# Reshaping a minibinder against a bacterial cupin protein

The surface that the binder covers on its target, a bacterial cupin type-2 domain-containing protein, has two parts. One is a largely hydrophobic helical stretch at the N-terminus. The other is a patch made mostly of loops, where prolines and aromatic rings lie beside a pair of glutamates.

Target sequence: MLKKMILAGLAGTVALMTLGTAGSYADSRPDQTVYHSHKEGGSPCEGLEGCTFVQLKGDPRTGASEAMFTLKAGTPFPPHWHTSPEHVVGVSGVMLWHVKGRKTYRVGAGDYLYYPSKAVHWGKCAPGADCVYYVYDSKPYDFHPAERK

Starting minibinder, 94 residues: SEEREKEEREGVELIRKLIEMHKRKLEKAIEANDDDKVMYAMFYFSQFALHILGVAAEHMSPKHAREVLRLLEEGKREMKKLYEEYKARKAAAQ

Structure prediction before any mutation:
């Protein structure tokens, strides 16, 4: 039902994070080497000033994907959850990453944070330095607003 | 078909209502002078818009997908205007 798709976002038919990238990459394509220089720059994250990203490997509309995010110092991101669990590795700066029901984690260079499907999270790039971090999603990307409480 | 056409028109109207809901949430956050909720409303609308573009591209006729795109661009423009007015007001108050 079209109405259900409009209201839900969980049906796996999501055009996320692929803004400004080439179209759908079907699963039939051969696996291959992917390289991105840190000097390439990124695309703006829609609706979040101070955020850019580079789509690394995979197509978040259809399957697993990896992305590199850059947040200007002090840039927040709101409470939300995904169907996909997320694996996060800090590259530079310090992210203050809160997971509902847990604590706020400091995620700096070399730190790792994992949270399961539907874990509500929010946070910010700590003041003082811009943040860079890697994210791996094992499932197609979706986005669900949530409350901190 | 006539039934599918009706379903898609109802979908477009639902999308219009949801865009208005996001705009009202932004307006309420602005009225509350709540910087976090203003940012939340802007980002939540952007994620909603990306989702809806995918639904329209995959499940709606070109005619209705173009109307959905128009509605989303208009909503984005209106919300951006409110957000920039809020930022200007906050800057003038400092």
């Amino acid at each position: 039902m079209l109405k259900k798709m409009i209201l839900a976002g969980l049906a796996g038919t999501v055009a996320l994070m692929t803004l400004g990238t080439a179209g759908s990459y079907a699963d039939s394509r051969p696996d291959q080497t992917v390289y991105h220089s840190h000097k390439e720059g990124g695309s703006p994250c829609e609706g979040l000033e101070g955020c850019t990203f580079v789509q690394l490997k995979g197509d978040p509309r259809t399957g697993a994907s990896e992305a590199m995010f850059t947040l200007k110092a002090g840039t927040p991101f709101p409470p939300h959850w995904h169907t996909s669990p997320e694996h996060v590795v800090g590259v530079s700066g310090v992210m203050l990453w809160h997971v509902k029901g847990r604590k706020t984690y400091r995620v700096g260079a070399g730190d790792y944070l994992y949270y399961p499907s539907k874990a509500v999270h929010w946070g910010k790039c700590a003041p003082g330095a811009d943040c860079v971090y890697y994210v791996y999603d094992s499932k197609p990307y979706d986005f669900h607003p949530a409350e901190r409480k | 078909s006539e039934e599918r056409e009706k379903e898609e028109r109802e979908g477009v109207e639902l999308i219009r209502k949801l865009i208005e809901m996001h705009k009202r949430k932004l307006e309420k956050a602005i009225e509350a002078n709540d910087d976090d909720k203003v940012m939340y409303a802007m980002f939540y609308f952007s994620q909603f818009a990306l989702h809806i573009l995918g639904v329209a591209a995959e499940h709606m006729s070109p005619k209705h997908a173009r109307e959905v795109l128009r509605l989303l661009e208009e909503g984005k423009r209106e919300m951006k205007k409110l957000y920039e007015e809020y930022k200007a007001r906050k800057a003038a108050a400092q």

All structures and binding outcomes here are computational predictions, and none comes from an experiment.

At the start, binder helix 1 and the far end of helix 2 meet the N-terminal stretch around target L2, M5 and I6. Earlier in helix 2, binder M39, Y40, F43 and Y44 cover the patch around target P78, while helix 3 reaches target E46 and E49. Each variant is built on the best design so far, called the template, and compared with it. Substitutions are always in the binder.

## L14Q/E58K

After L14Q/E58K, the binder is predicted to bind more tightly. In helix 1, Q14 lies against target K3, I6 and L7 just as the leucine did. In helix 2, E58 only grazed target T13, and K58 has no lasting partner. Elsewhere, binder M39 trades target L48 for E49, and binder Y40 picks up target F77. These small changes do not clearly explain the gain. Both substitutions enter the template.

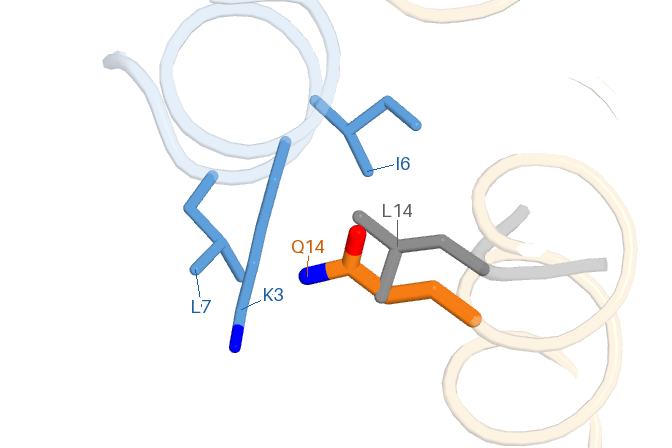
L14Q is shown beside target K3, I6 and L7, with the old side chain in gray, the new one in orange and target residues in blue. Throughout, dashed lines are the polar contacts of just the one model drawn; the text counts only contacts that most of the models share.

## D36E/F48M

D36E/F48M is flagged as probably looser than the template in the prediction. Both sites are in helix 2. D36 only brushes target P76 in the template, whereas the longer E36 forms a salt bridge with target R148. M48 loses the phenylalanine's faint contact with target L10, and binder Q14 comes away from target K3 and I6. A new salt bridge does not guarantee a better interface overall, and the pair is dropped.

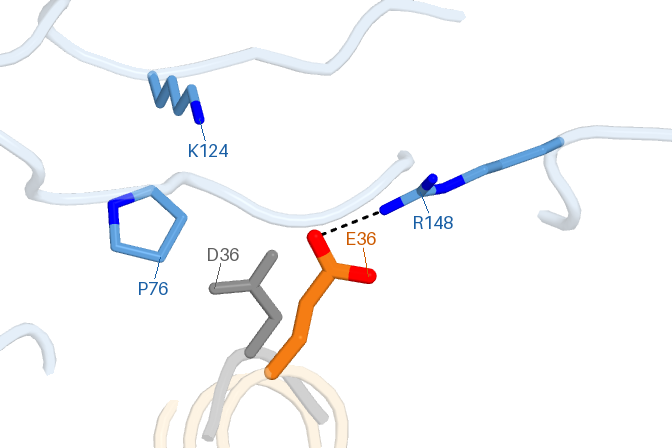
D36E is shown with target P76, K124 and R148.

## Y40F/G54F

With Y40F/G54F, the predicted affinity stays about where it was. Removing the hydroxyl at position 40 removes a hydrogen bond to target R148. The ring keeps target F77 and P78 but now touches P76 instead of P79. Farther along helix 2, F54 reaches target V14, where glycine had no stable contact. The loss and gain may cancel, or neither may matter much. The template is unchanged.

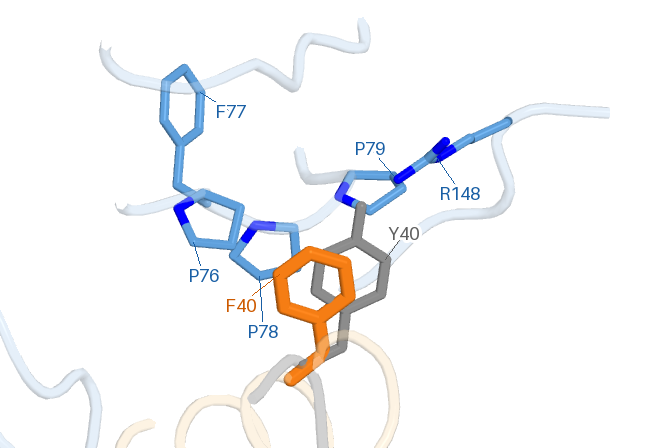
Y40F appears among target P76, F77, P78, P79 and R148.

## Y44L/F48Y

For Y44L/F48Y, the modelled interface is far worse than the template's. Binder Y44 normally rests on target P78, F143 and P145 and hydrogen-bonds to the backbone of P79, while binder F48 hardly reaches target L10. The variant cannot be placed reliably, so its contacts are unknown. Leucine has neither the ring nor the hydroxyl of tyrosine, which is a plausible cause, although F48Y may contribute. Neither is kept.

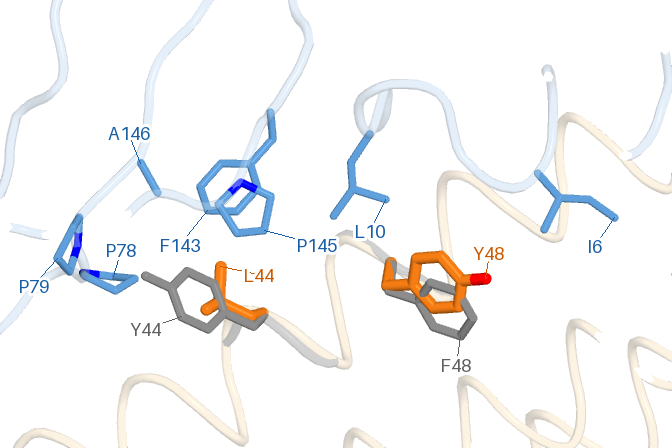
Y44L/F48Y is laid onto the template's pose near target L10, P78, P79, F143 and P145.

## F48M/H59K

Should F48M/H59K be made, recognition of the target is expected to deteriorate sharply. In the template, H59 sits against target M5 from the end of helix 2, and F48 makes only its marginal contact with target L10. No dependable pose emerges for the variant, which is discarded. Every variant replacing F48 has fared worse, so its ring may support the binder's own fold, but it has never been changed alone.

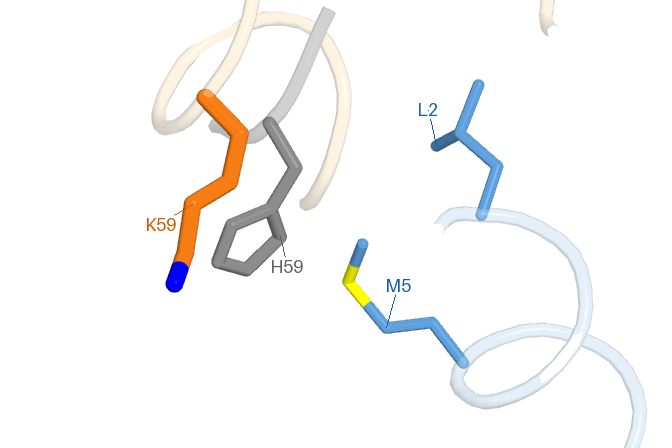
H59K is shown with target L2 and M5.

## Y40T/M60F/Y83R

After Y40T/M60F/Y83R, the modelled binder likely holds the target more tightly. T40 keeps only target P78 from the tyrosine's broad footprint. In the loop after helix 2, F60 covers target L2 as methionine did. In helix 3, R83 replaces the tyrosine's hydrogen bond to target E49 with a salt bridge, a natural match for that carboxylate.

Binder D36 also pairs with target R148, and binder M39 settles onto target L48 and P78. Charge pairing and repacking could both help, and their shares cannot be separated. All three substitutions are carried forward.

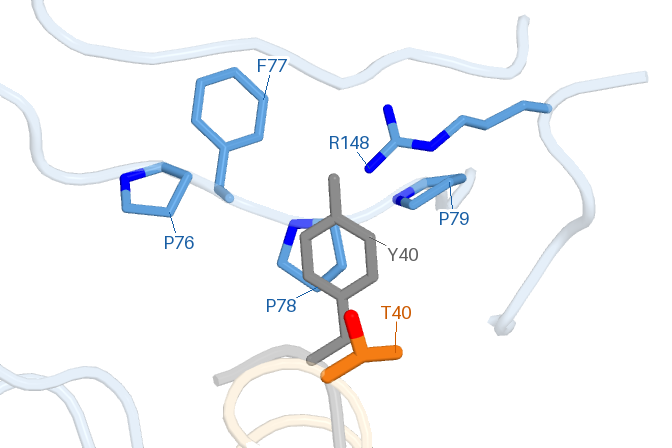
Y40T is shown against target P76, F77, P78, P79 and R148.

## S46G

S46G comes out as probably tighter than the template in the computation. In the middle of helix 2, the serine touched target E46 and hydrogen-bonded to the backbone of target G47, and glycine scarcely meets either. Its neighbours gain, however. Binder F43 forms a backbone-to-backbone hydrogen bond with target G47, binder Q47 bonds to the backbone of target E46, and binder L50 leans on that same glutamate.

Removing the side chain seems to let the target loop fit more closely against the helix, enough to outweigh glycine's usual cost to helix stability. S46G joins the template.

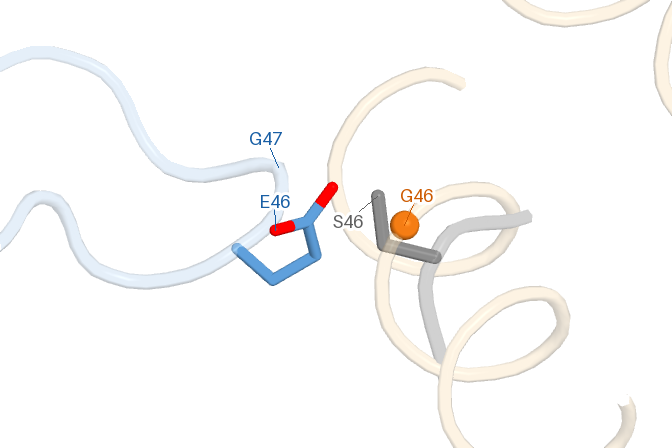
S46G appears beside target E46 and G47.

## E7R/M39F/Q47Y

With E7R/M39F/Q47Y, the computed affinity falls steeply. In the template, E7 of helix 1 hydrogen-bonds to the backbone of target L2, and M39 fits among target L48, P76 and P78. Binder Q47 bonds to target Y141 and the E46 backbone while touching F143. The variant has no trustworthy pose. Reversing a charge and adding two rings at occupied sites could each disturb the fit, and the set is rejected.

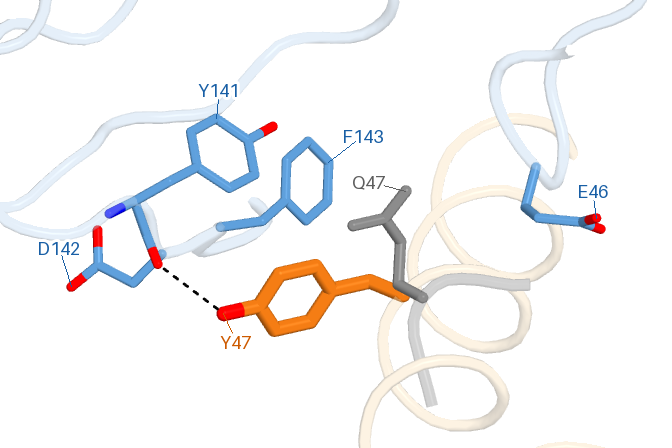
Q47Y is shown with target E46, Y141, D142 and F143.

## M39I/A49R

For M39I/A49R, the predicted interface is better than the template's. I39 retains target P76 but gives up the methionine's contacts with L48 and P78. Also in helix 2, A49 had no steady partner, whereas R49 forms a salt bridge with target E46. That charge pair is an appealing explanation, though the branched isoleucine may also suit its site. Both become part of the template.

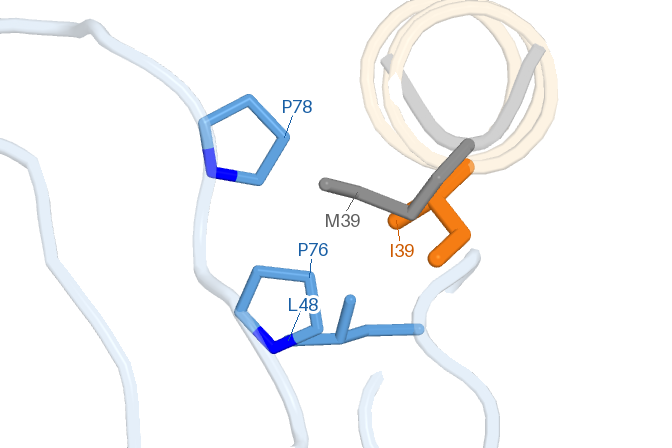
M39I appears with target L48, P76 and P78.

## I52V

Should I52V be made, recognition is predicted to continue essentially unaltered. The shorter side chain in helix 2 no longer reaches target I6, and binder H51 loses a hydrogen bond to the backbone of target A8. These contacts appear to count for little, perhaps because helix 1 also covers target I6. The template keeps isoleucine.

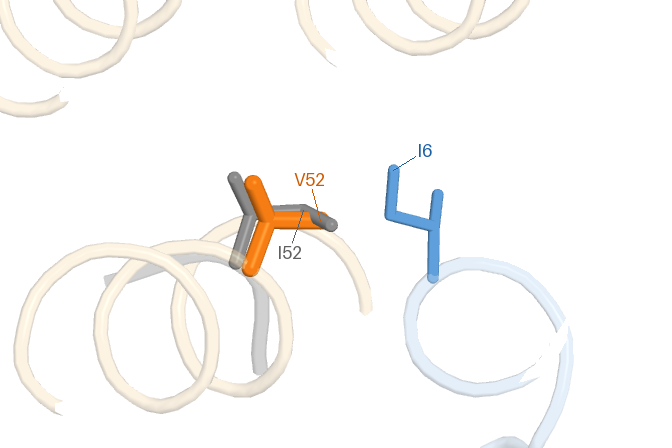
I52V is shown next to target I6.

## F43M

After F43M, the binder is predicted to bind far more loosely. Methionine touches the same target residues as the ring did, G47, L48, P78 and F143, but the backbone hydrogen bond to G47 disappears and the pose shifts. Binder T40 and Y44 both leave target P78, and binder L18 leaves target L7, with new contacts elsewhere failing to compensate.

Because this substitution stands alone, it shows that a hydrophobic side chain is not sufficient here. The rigid, flat ring probably sets how helix 2 sits on the loops. F43 stays.

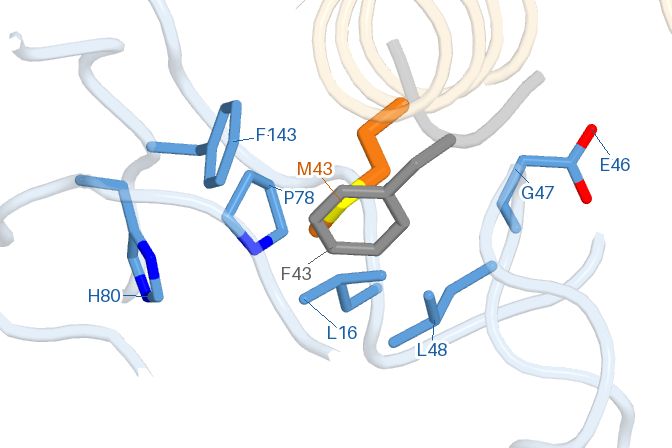
F43M is shown among target G47, L48, P78 and F143.

## I39W/Y44R

I39W/Y44R is flagged as much looser than the template in predicted binding. Tryptophan adds considerable bulk where I39 meets target P76. Arginine replaces the ring that lies on target P78, F143 and P145, along with the hydrogen bonds to the P79 and A146 backbone. No reliable bound arrangement is found, and either change could be responsible. Both are left behind.

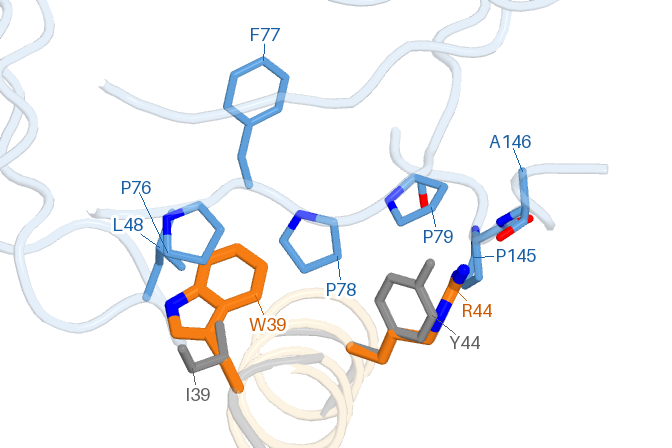
I39W/Y44R is superimposed on the template's pose beside target P76, P78, P79, P145 and A146.

## R4M

With R4M, the expected affinity holds about level. Near the start of helix 1, R4 only skims target L2, and M4 finds no persistent contact. Binder H51 again loses its bond to the backbone of target A8 with little apparent effect. Position 4 seems peripheral, and the template retains arginine.

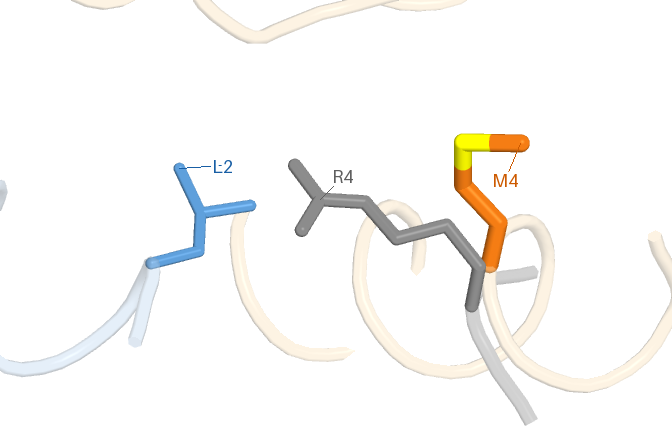
R4M appears beside target L2.

## I39Y/H59E

For I39Y/H59E, the computed interface is far worse than the template's. Y39 keeps target P76, adds L48 and P78, and hydrogen-bonds to the backbone of target E49 and P76. E59 keeps the histidine's contact with target M5 and adds L2. These richer contacts do not explain the result. One possibility is the cost of placing a carboxylate against hydrophobic side chains, and another is strain from the larger ring. The pair is not adopted.

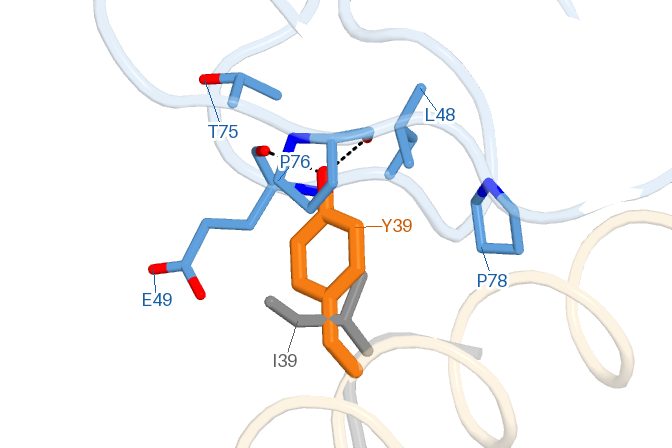
I39Y is shown with target L48, E49, P76 and P78.

## E7D/Y44R

Should E7D/Y44R be made, modelled recognition will deteriorate badly. The shorter D7 still touches target L2 but loses the hydrogen bond to its backbone. R44 keeps only target P145 of the tyrosine's partners. The binder shifts, and although its K37 gains a salt bridge with target E147, its F43 comes off target L48 and P78. This fits a role for Y44 in seating helix 2, though E7D may share the blame. The template stands.

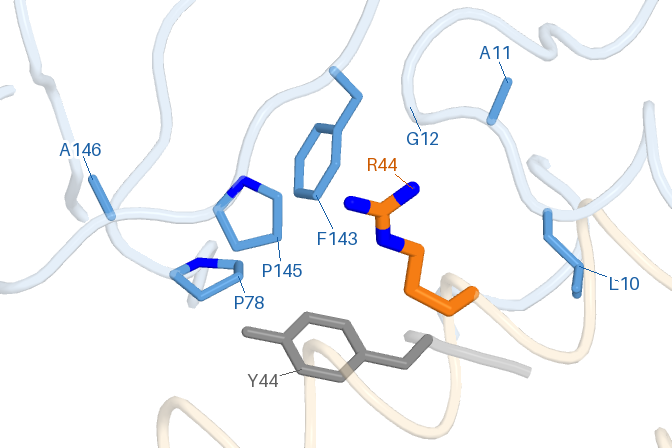
Y44R appears with target P78, F143, P145 and A146.

## F43K/H51M/I52F

After F43K/H51M/I52F, the binder is expected to bind far more weakly. Lysine brings a charge to the nonpolar site that F43 fills among target L48, P78 and F143. Methionine cannot reproduce the hydrogen bonding of H51 to the backbone of target M5, I6 and A8, and phenylalanine adds bulk where I52 meets target I6. The variant has no credible pose to inspect. Given the result for F43M, losing that ring may be reason enough, but the other changes could add to it. None is retained.

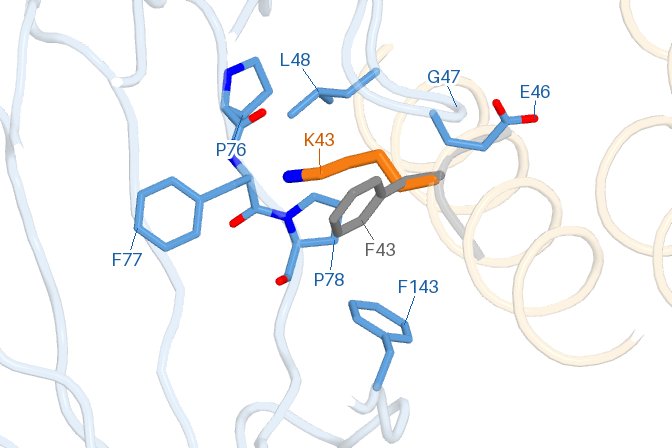
F43K is laid onto the template's pose among target G47, L48, P78 and F143.

## The final design

The best design carries L14Q/M39I/Y40T/S46G/A49R/E58K/M60F/Y83R and is predicted to bind far better than the starting one.

Final sequence: SEEREKEEREGVEQIRKLIEMHKRKLEKAIEANDDDKVITAMFYFGQFRLHILGVAAKHFSPKHAREVLRLLEEGKREMKKLREEYKARKAAAQ

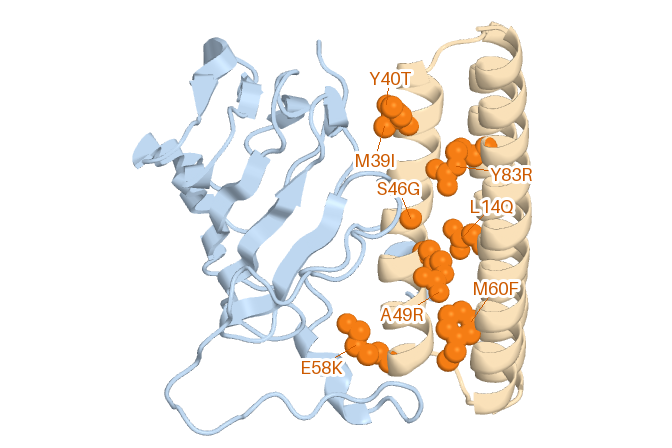
The whole final complex is shown with the target in pale blue, the binder in pale orange and the side chains that differ from the start as orange spheres.

## What this target wants from a binder

The predictions favor an aromatic pair, binder F43 and Y44, over target P78 and F143, with binder Q47 supplying hydrogen bonds alongside. The evidence is direct for F43, while Y44 is only ever replaced together with other residues. Glycine is preferred to serine at binder position 46, apparently to make room for the target loop. Binder position 40 can be as small as threonine, and position 39 accepts methionine or isoleucine.

Around this core, the favored design meets target E46 with binder R49, and target E49 with binder R83 and K87. Along the target's N-terminal stretch, it combines nonpolar contacts from binder I15, L18, V55 and F60 with hydrogen bonds from binder E7 and H51 to the target backbone.

The predictions argue against replacing F43 or Y44. More tentatively, since these changes come only in combinations, they disfavor aromatic residues at binder position 39 and replacements of binder E7, F48 or H59. They reward keeping helix 2 well seated on the loops more consistently than they reward added contacts.